# Reading an antibody interface, side chain by side chain

A phenylalanine juts from a helix of our target, a transcriptional regulator from an unclassified Caulobacter, with a proline beside it and charged residues nearby. What should an antibody Fv offer such a surface? Every structure and binding effect here is computed, and none is measured.

Target: MPRRDDPGFDDDIVRFVVSDLRTVWALELLLLMKGAPDRVWTDVALTAELRANLGMVGEILKRLQTLGLAVCDGEGWAYRAANAELDALCARTEGAYRQKPFAMISLIGRGHDALRDLADAFRLKGKEP

Starting Fv: VH: EVQLVESGGGLVQPGGSLRLSCAASGFTISSSYIHWVRQAPGKGLEWVAYINPRYGFKSYADSVKGRFTISADTSKNTAYLQMNSLRAEDTAVYYCARGYVDLDDGYNAYIDYWGQGTLVTVSS VL: DIQMTQSPSSLSASVGDRVTITCRASQSIGNYLAWYQQKPGKAPKLLIYSASNLQSGVPSRFSGSRSGTDFTLTISSLQPEDFATYYCQQLLDMESGTFGQGTKVEIK

Here is the predicted structure of the unmutated complex.
Amino acid sequence: MPRRDDPGFDDDIVRFVVSDLRTVWALELLLLMKGAPDRVWTDVALTAELRANLGMVGEILKRLQTLGLAVCDGEGWAYRAANAELDALCARTEGAYRQKPFAMISLIGRGHDALRDLADAFRLKGKEP
Amino acid sequence: EVQLVESGGGLVQPGGSLRLSCAASGFTISSSYIHWVRQAPGKGLEWVAYINPRYGFKSYADSVKGRFTISADTSKNTAYLQMNSLRAEDTAVYYCARGYVDLDDGYNAYIDYWGQGTLVTVSS
Amino acid sequence: DIQMTQSPSSLSASVGDRVTITCRASQSIGNYLAWYQQKPGKAPKLLIYSASNLQSGVPSRFSGSRSGTDFTLTISSLQPEDFATYYCQQLLDMESGTFGQGTKVEIK
Repeated sequence: MPRRDDPGFDDDIVRFVVSDLRTVWALELLLLMKGAPDRVWTDVALTAELRANLGMVGEILKRLQTLGLAVCDGEGWAYRAANAELDALCARTEGAYRQKPFAMISLIGRGHDALRDLADAFRLKGKEP
Repeated sequence: EVQLVESGGGLVQPGGSLRLSCAASGFTISSSYIHWVRQAPGKGLEWVAYINPRYGFKSYADSVKGRFTISADTSKNTAYLQMNSLRAEDTAVYYCARGYVDLDDGYNAYIDYWGQGTLVTVSS
Repeated sequence: DIQMTQSPSSLSASVGDRVTITCRASQSIGNYLAWYQQKPGKAPKLLIYSASNLQSGVPSRFSGSRSGTDFTLTISSLQPEDFATYYCQQLLDMESGTFGQGTKVEIK
């Protein structure tokens, strides 16, 4: 769905980064692993490479696994797309991010705020389940 | 205070190579995008390349693709521009600059700090 | 490819004048536009980001606006220190032409 100041990303890329990945951290973790496809990473090594925190990296890795983008083999993680279409989507997303990095960061951040605003509205309306 | 200091410019013959450095202080380059922008004598500004030092993402203007390589050493808080196969049209002052995302204004990005520039002259 | 057409290429004005500089993008770039000031022998300095937001420390006489693909930098009351060249930059697509050609402002 185009937004004000539409950066021209394909609709499937917008949906992927806003709804599935949700954060710039998740996009960057995905692309770090995709860029080293034969490497198996510990969560500690990924945390150090991203200068992130271990809890956040662990949550992102589980999300990527659920999305069919990462696998855990014993004590290590690697990029593995569940099918060719998903792999191609990741490659096209990588290209879009490299070409328009500021627009991608802004898109994800605005989408994240919209999702957060909805969650806050539900929490305020429901006020402690 | 945010500072960017370029170095490594000089005179070089066509076909030669130079390596420019961009030493950053007052911020960590791994949290930013670093750009190179050049300005030929008496001419306007031309974007050359960027790097996201955290992920190693790089992009280049068509005019320099295949000849220039941007890199970063986060342990030294320094970005580099390796320039190979230099041509007379590469003669310019080369600036490095910080790319920043302003989360307070709805996450729009912008280039906010520039170095002083270093001159590269490509001449026979 | 995105092309930025900046006008005028130069202008002369008196202290106190209202000065308007424009950039036109060849296609929609949203608000992904910045304005810079460059004085002779100096690096560029950011004035306006996101088309209309004033950078910290920049005098309030500077302002930016957008109408479609047309962007305007305005100096409401020109001061002697505003003698400089001004550039716009699109920040949507870094691999396209990003900068306008520049506008040299001369003070009479």

Numbering is sequential along each chain rather than by an antibody scheme. The phenylalanine is target F102, and both antibody chains touch it. Each trial alters the template, meaning the best design so far.

## 1. Heavy-chain Y50D and K58H

Do heavy-chain Y50D and K58H help or hurt?

Result: They hurt predicted binding.

In CDR-H2, heavy-chain Y50 hydrogen-bonds to the backbone of target R98 and rests against target P101, while heavy-chain K58 only grazes that arginine. Aspartate probably lacks the reach and surface to replace tyrosine, but the variant has no reliable pose, and either substitution could contribute. The template stands.

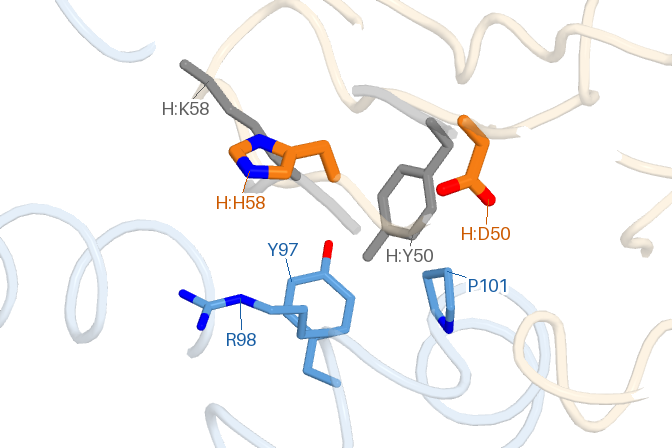
Heavy-chain Y50D and K58H beside target Y97, R98 and P101, with old side chains gray, new ones orange and target residues blue. These views use one predicted model apiece and draw its polar contacts as dashes; some don't hold up in repeat predictions, and the text doesn't count them.

## 2. Heavy-chain Y50K and G106A

A quick check on heavy-chain Y50K with G106A: gain, loss, or wash?

Result: A large predicted loss.

Lysine is long but has no ring to lay against target P101. In CDR-H3, heavy-chain G106 skims target S106 and R110, and alanine might restrict the loop. Both explanations are inferences, since the variant cannot be placed confidently. We keep neither substitution.

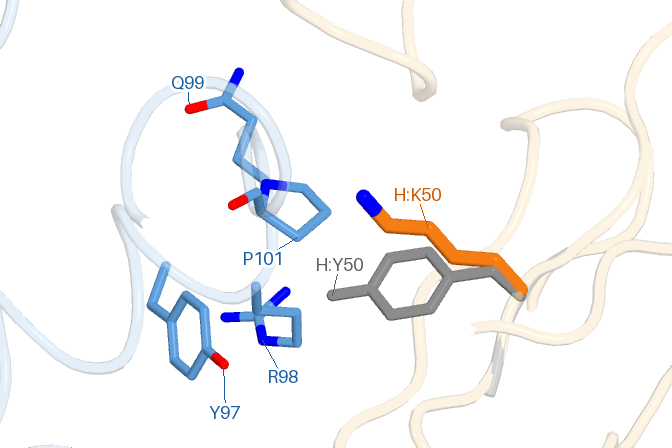
Heavy-chain Y50K, overlaid on the template's pose, near target Y97, R98, Q99 and P101.

## 3. Heavy-chain Y50L and F57Y

Heavy-chain Y50L with F57Y: good idea or bad idea for binding?

Result: Bad idea; predicted binding drops sharply.

Leucine is hydrophobic but cannot supply tyrosine's hydrogen bond. Heavy-chain F57, also in CDR-H2, lies against target L31, E94 and Y97, and where its added hydroxyl would sit is uncertain without a dependable pose. The template is unchanged.

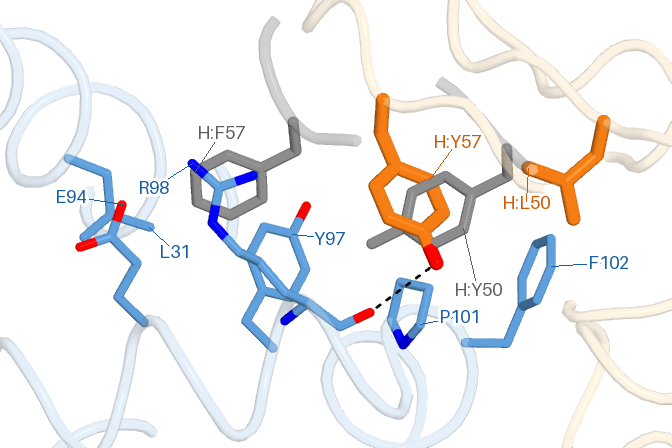
Heavy-chain Y50L and F57Y with target L31, E94, Y97, R98 and P101.

## 4. Heavy-chain Y50V and light-chain L92I

Do heavy-chain Y50V and light-chain L92I improve recognition of the target?

Result: No, predicted recognition worsens greatly.

Valine removes both ring and hydroxyl, while isoleucine reshapes a CDR-L3 side chain that touches target P7 and K100. No trustworthy pose emerges to show the new contacts, and the pair is dropped.

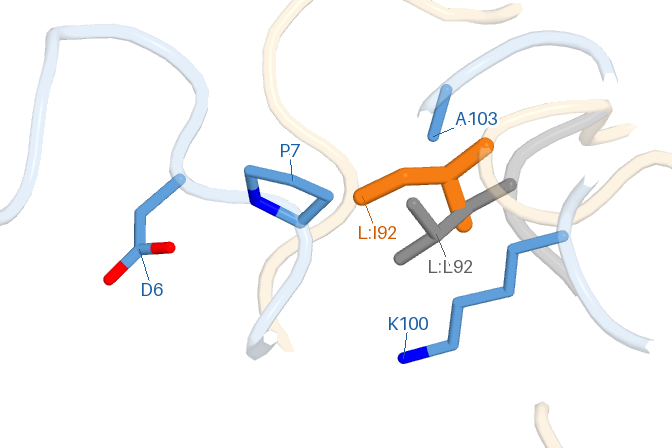
Light-chain L92I, overlaid on the template's pose, near target D6, P7, K100 and A103.

## 5. Light-chain L92I

With light-chain L92I alone, would you call the binder stronger or weaker?

Result: Weaker, by prediction.

Isoleucine branches closer to the backbone than leucine, which may spoil the fit against target P7 and K100, though the pose is again uncertain. The steeper fall in trial 4 suggests that heavy-chain Y50V carries its own cost. Leucine stays.

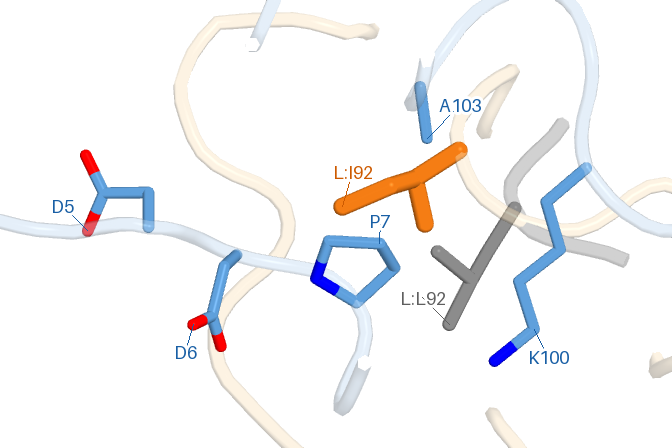
Light-chain L92I beside target D5, D6, P7, K100 and A103.

## 6. Heavy-chain Y33F and L103M

Do heavy-chain Y33F and L103M help or hurt?

Result: They help predicted binding greatly.

In CDR-H1, heavy-chain F33 gives up tyrosine's hydrogen bond to target Y97 but still covers target P101, F102 and I105, a nonpolar patch suited to a plain ring. In CDR-H3, heavy-chain M103 brushes target I105 and G109, where leucine has no lasting contact. Heavy-chain K58 also gains a backbone hydrogen bond with target R98. We cannot divide the credit, and both substitutions enter the template.

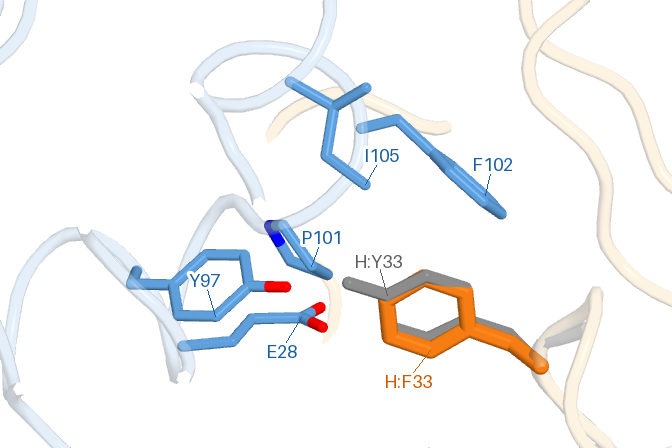
Heavy-chain Y33F among target E28, Y97, P101, F102 and I105.

## 7. Heavy-chain F57L

Now check heavy-chain F57L: gain, loss, or wash?

Result: A predicted gain.

The template's phenylalanine touches target E94, Y97 and R98. Leucine retains Y97 and R98, and the backbone hydrogen bond involving heavy-chain K58 disappears. These contacts do not explain the improvement. The substitution is carried forward.

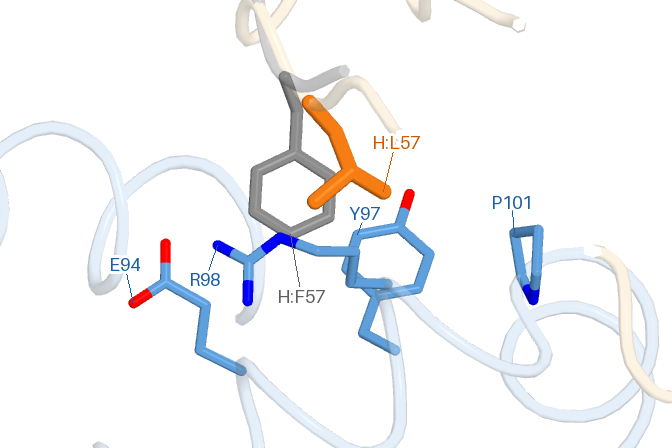
Heavy-chain F57L beside target E94, Y97, R98 and P101.

## 8. Heavy-chain F33Y and Y50G

What about heavy-chain F33Y with Y50G: good idea or bad?

Result: Bad idea; modelled binding falls a long way.

Glycine forfeits the hydrogen bond to target R98 and the packing on target P101. Heavy-chain S59 picks up a bond to the same arginine's backbone, apparently without making up the difference. The restored heavy-chain Y33 touches target P101 and F102 but misses I105, so both substitutions may contribute. We keep the template.

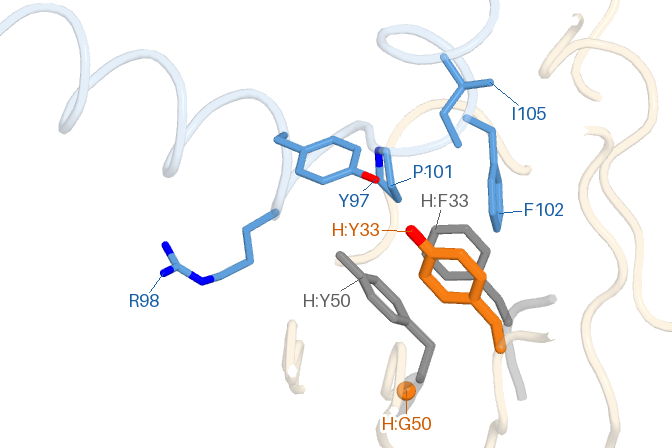
Heavy-chain F33Y and Y50G with target Y97, R98, P101, F102 and I105.

## 9. Heavy-chain G99N and light-chain Y32F

Do heavy-chain G99N and light-chain Y32F confer improved recognition?

Result: Yes, predicted recognition improves.

In CDR-H3, asparagine presses against target F102, which glycine hardly reaches, plausibly filling spare room. In CDR-L1, the ring keeps its contacts with target F102 and A103 without its hydroxyl. Meanwhile, heavy-chain M103 moves from target I105 to V24, W25 and E28, and heavy-chain Y107 loses packing on target S106 and a hydrogen bond to target G109. Neither substitution is tested alone, and both join the template.

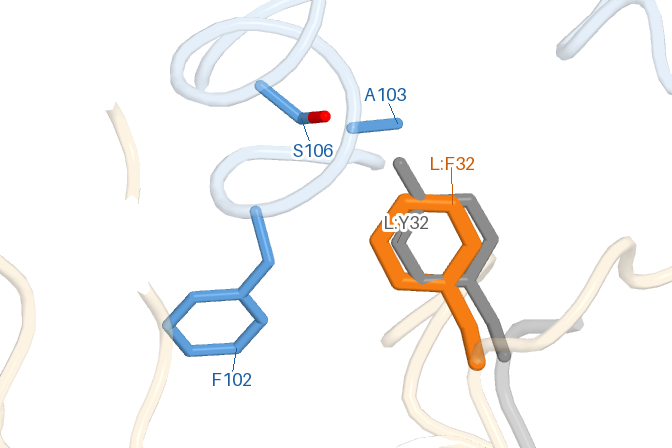
Light-chain Y32F beside target F102, A103 and S106.

## 10. Heavy-chain F33Y and H35D

Would heavy-chain F33Y with H35D make a stronger or weaker binder?

Result: Weaker, as computed.

Tyrosine recovers its hydrogen bond to target Y97 and preserves the ring's packing. Nearby in CDR-H1, however, aspartate loses histidine's contact with target F102, and heavy-chain M103 and D104 let go of target W25. A negative charge beside a nonpolar ring may be costly, though the pairing leaves that unproven. Neither is kept.

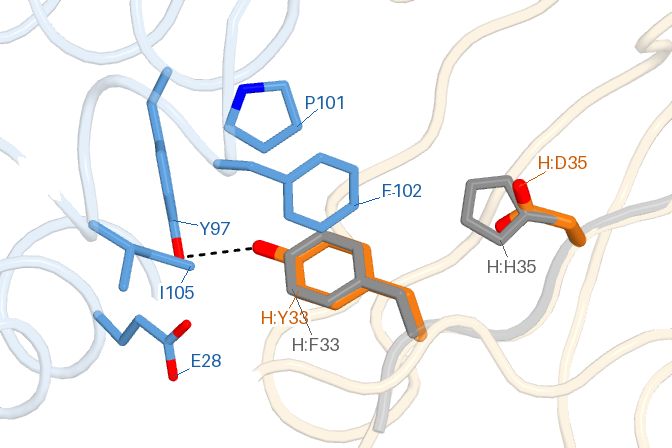
Heavy-chain F33Y and H35D among target E28, Y97, P101, F102 and I105.

## 11. Heavy-chain L57G and S59G

Do heavy-chain L57G and S59G help or hurt?

Result: Neither; predicted binding is about the same.

Leucine's packing on target Y97 and R98 disappears, as does serine's faint touch on that arginine. Heavy-chain Y55 also loses its hydrogen bond to target E94. Perhaps these contacts contribute little, or the glycines compensate by relaxing CDR-H2. The template stays.

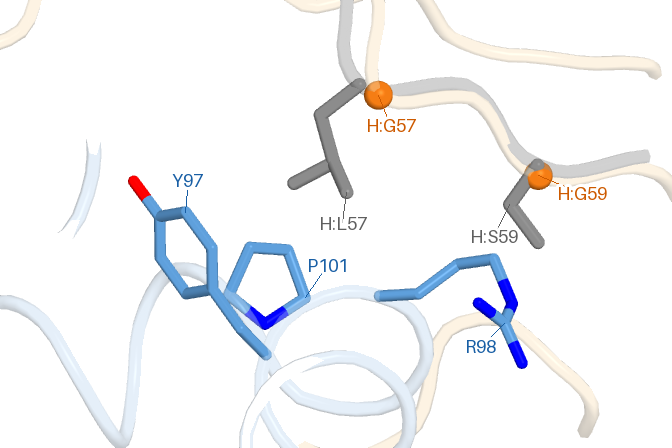
Heavy-chain L57G and S59G near target Y97, R98 and P101.

## 12. Heavy-chain R54T and L57D

Another check, on heavy-chain R54T with L57D: gain, loss, or wash?

Result: A large loss in predicted binding.

In CDR-H2, heavy-chain R54 lies against target W25 and forms a salt bridge with target E28. Threonine trades both for contact with target L50. Heavy-chain D57 gains a salt bridge to target R98 but sits near negatively charged target E94. Lost pairing and new repulsion could each matter, and we discard both substitutions.

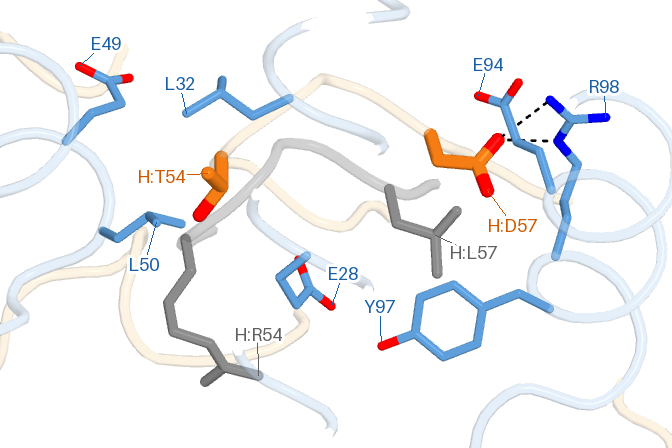
Heavy-chain R54T and L57D with target E28, L50, E94, Y97 and R98.

## 13. Heavy-chain S59T

And heavy-chain S59T: good idea or bad idea?

Result: Neither, really. Predicted binding holds steady.

Threonine, larger by a methyl group, settles against target R98, which serine merely grazes. Elsewhere, heavy-chain R54 leaves target W25, and heavy-chain T74 loses its hydrogen bond to target R51. These changes may cancel or simply be minor. Serine remains.

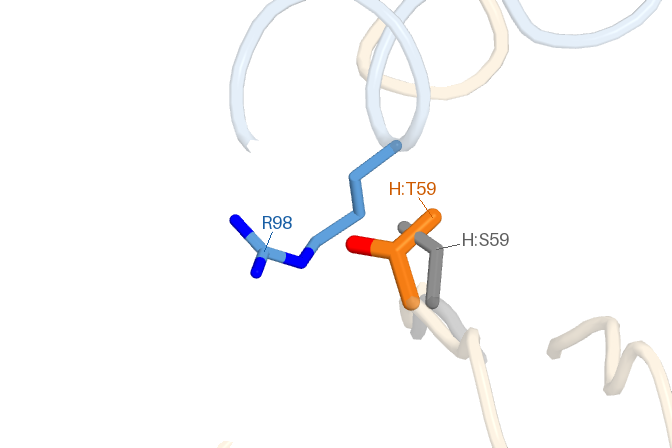
Heavy-chain S59T beside target R98.

## 14. Light-chain L91V and D93E

Do light-chain L91V and D93E improve recognition?

Result: No, modelled recognition worsens.

Both sit in CDR-L3. Valine still touches target F102, though with a smaller side chain. Glutamate exchanges aspartate's hydrogen bond and packing with target Q99 for packing and a salt bridge with target K100. The original fit may be worth more than the new charge pair, but we cannot separate the substitutions. The template is retained.

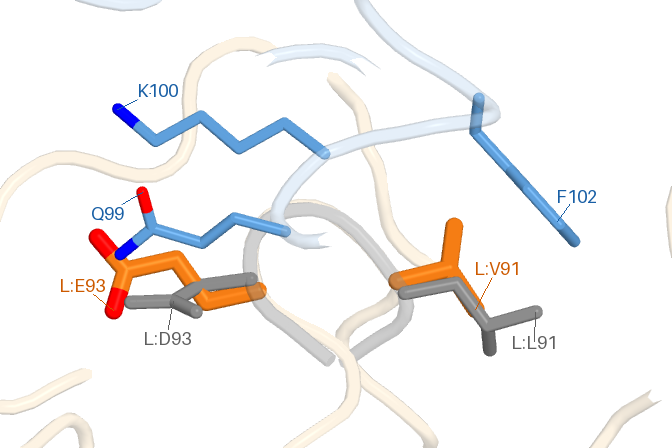
Light-chain L91V and D93E beside target Q99, K100 and F102.

## What does this target want?

The best design comes from trial 9 and carries heavy-chain Y33F, F57L, G99N and L103M with light-chain Y32F. Its predicted binding is far better than the starting Fv's, and its interface is modelled with confidence.

Final Fv: VH: EVQLVESGGGLVQPGGSLRLSCAASGFTISSSFIHWVRQAPGKGLEWVAYINPRYGLKSYADSVKGRFTISADTSKNTAYLQMNSLRAEDTAVYYCARNYVDMDDGYNAYIDYWGQGTLVTVSS VL: DIQMTQSPSSLSASVGDRVTITCRASQSIGNFLAWYQQKPGKAPKLLIYSASNLQSGVPSRFSGSRSGTDFTLTISSLQPEDFATYYCQQLLDMESGTFGQGTKVEIK

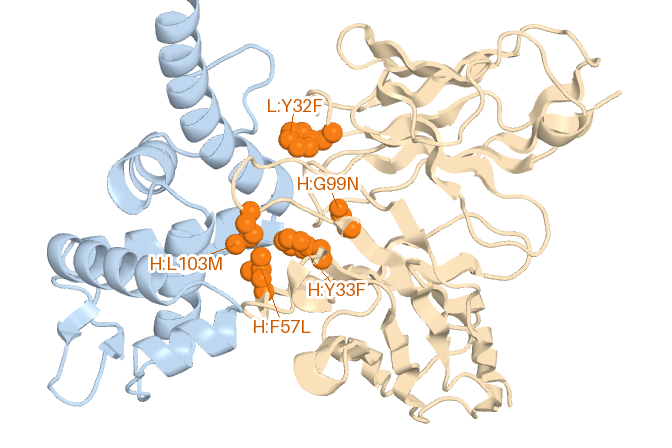
The final complex, with the target pale blue, the binder pale orange and side chains that differ from the start as orange spheres.

The predictions favor close, largely nonpolar packing around target P101, F102 and I105. Heavy-chain F33 and light-chain F32 supply plain rings, alongside heavy-chain H35, N99 and V101 and light-chain L91. Flexible heavy-chain M103 extends the contact to target V24 and W25.

Around that core, they favor well-placed polar groups: tyrosine at heavy-chain 50 for the backbone of target R98, arginine at heavy-chain 54 for target E28, and aspartate at light-chain 93 for target Q99. These preferences are inferred from paired substitutions. Single substitutions support leucine over isoleucine at light-chain 92 and over phenylalanine at heavy-chain 57, although heavy-chain 57 and 59 together tolerate glycine.

The predictions argue against replacing heavy-chain Y50, shrinking side chains around target F102, or placing an acid beside that ring or target E94. Nor is a new salt bridge sufficient: the variants that gain one also give up existing contacts, and are predicted to bind more weakly.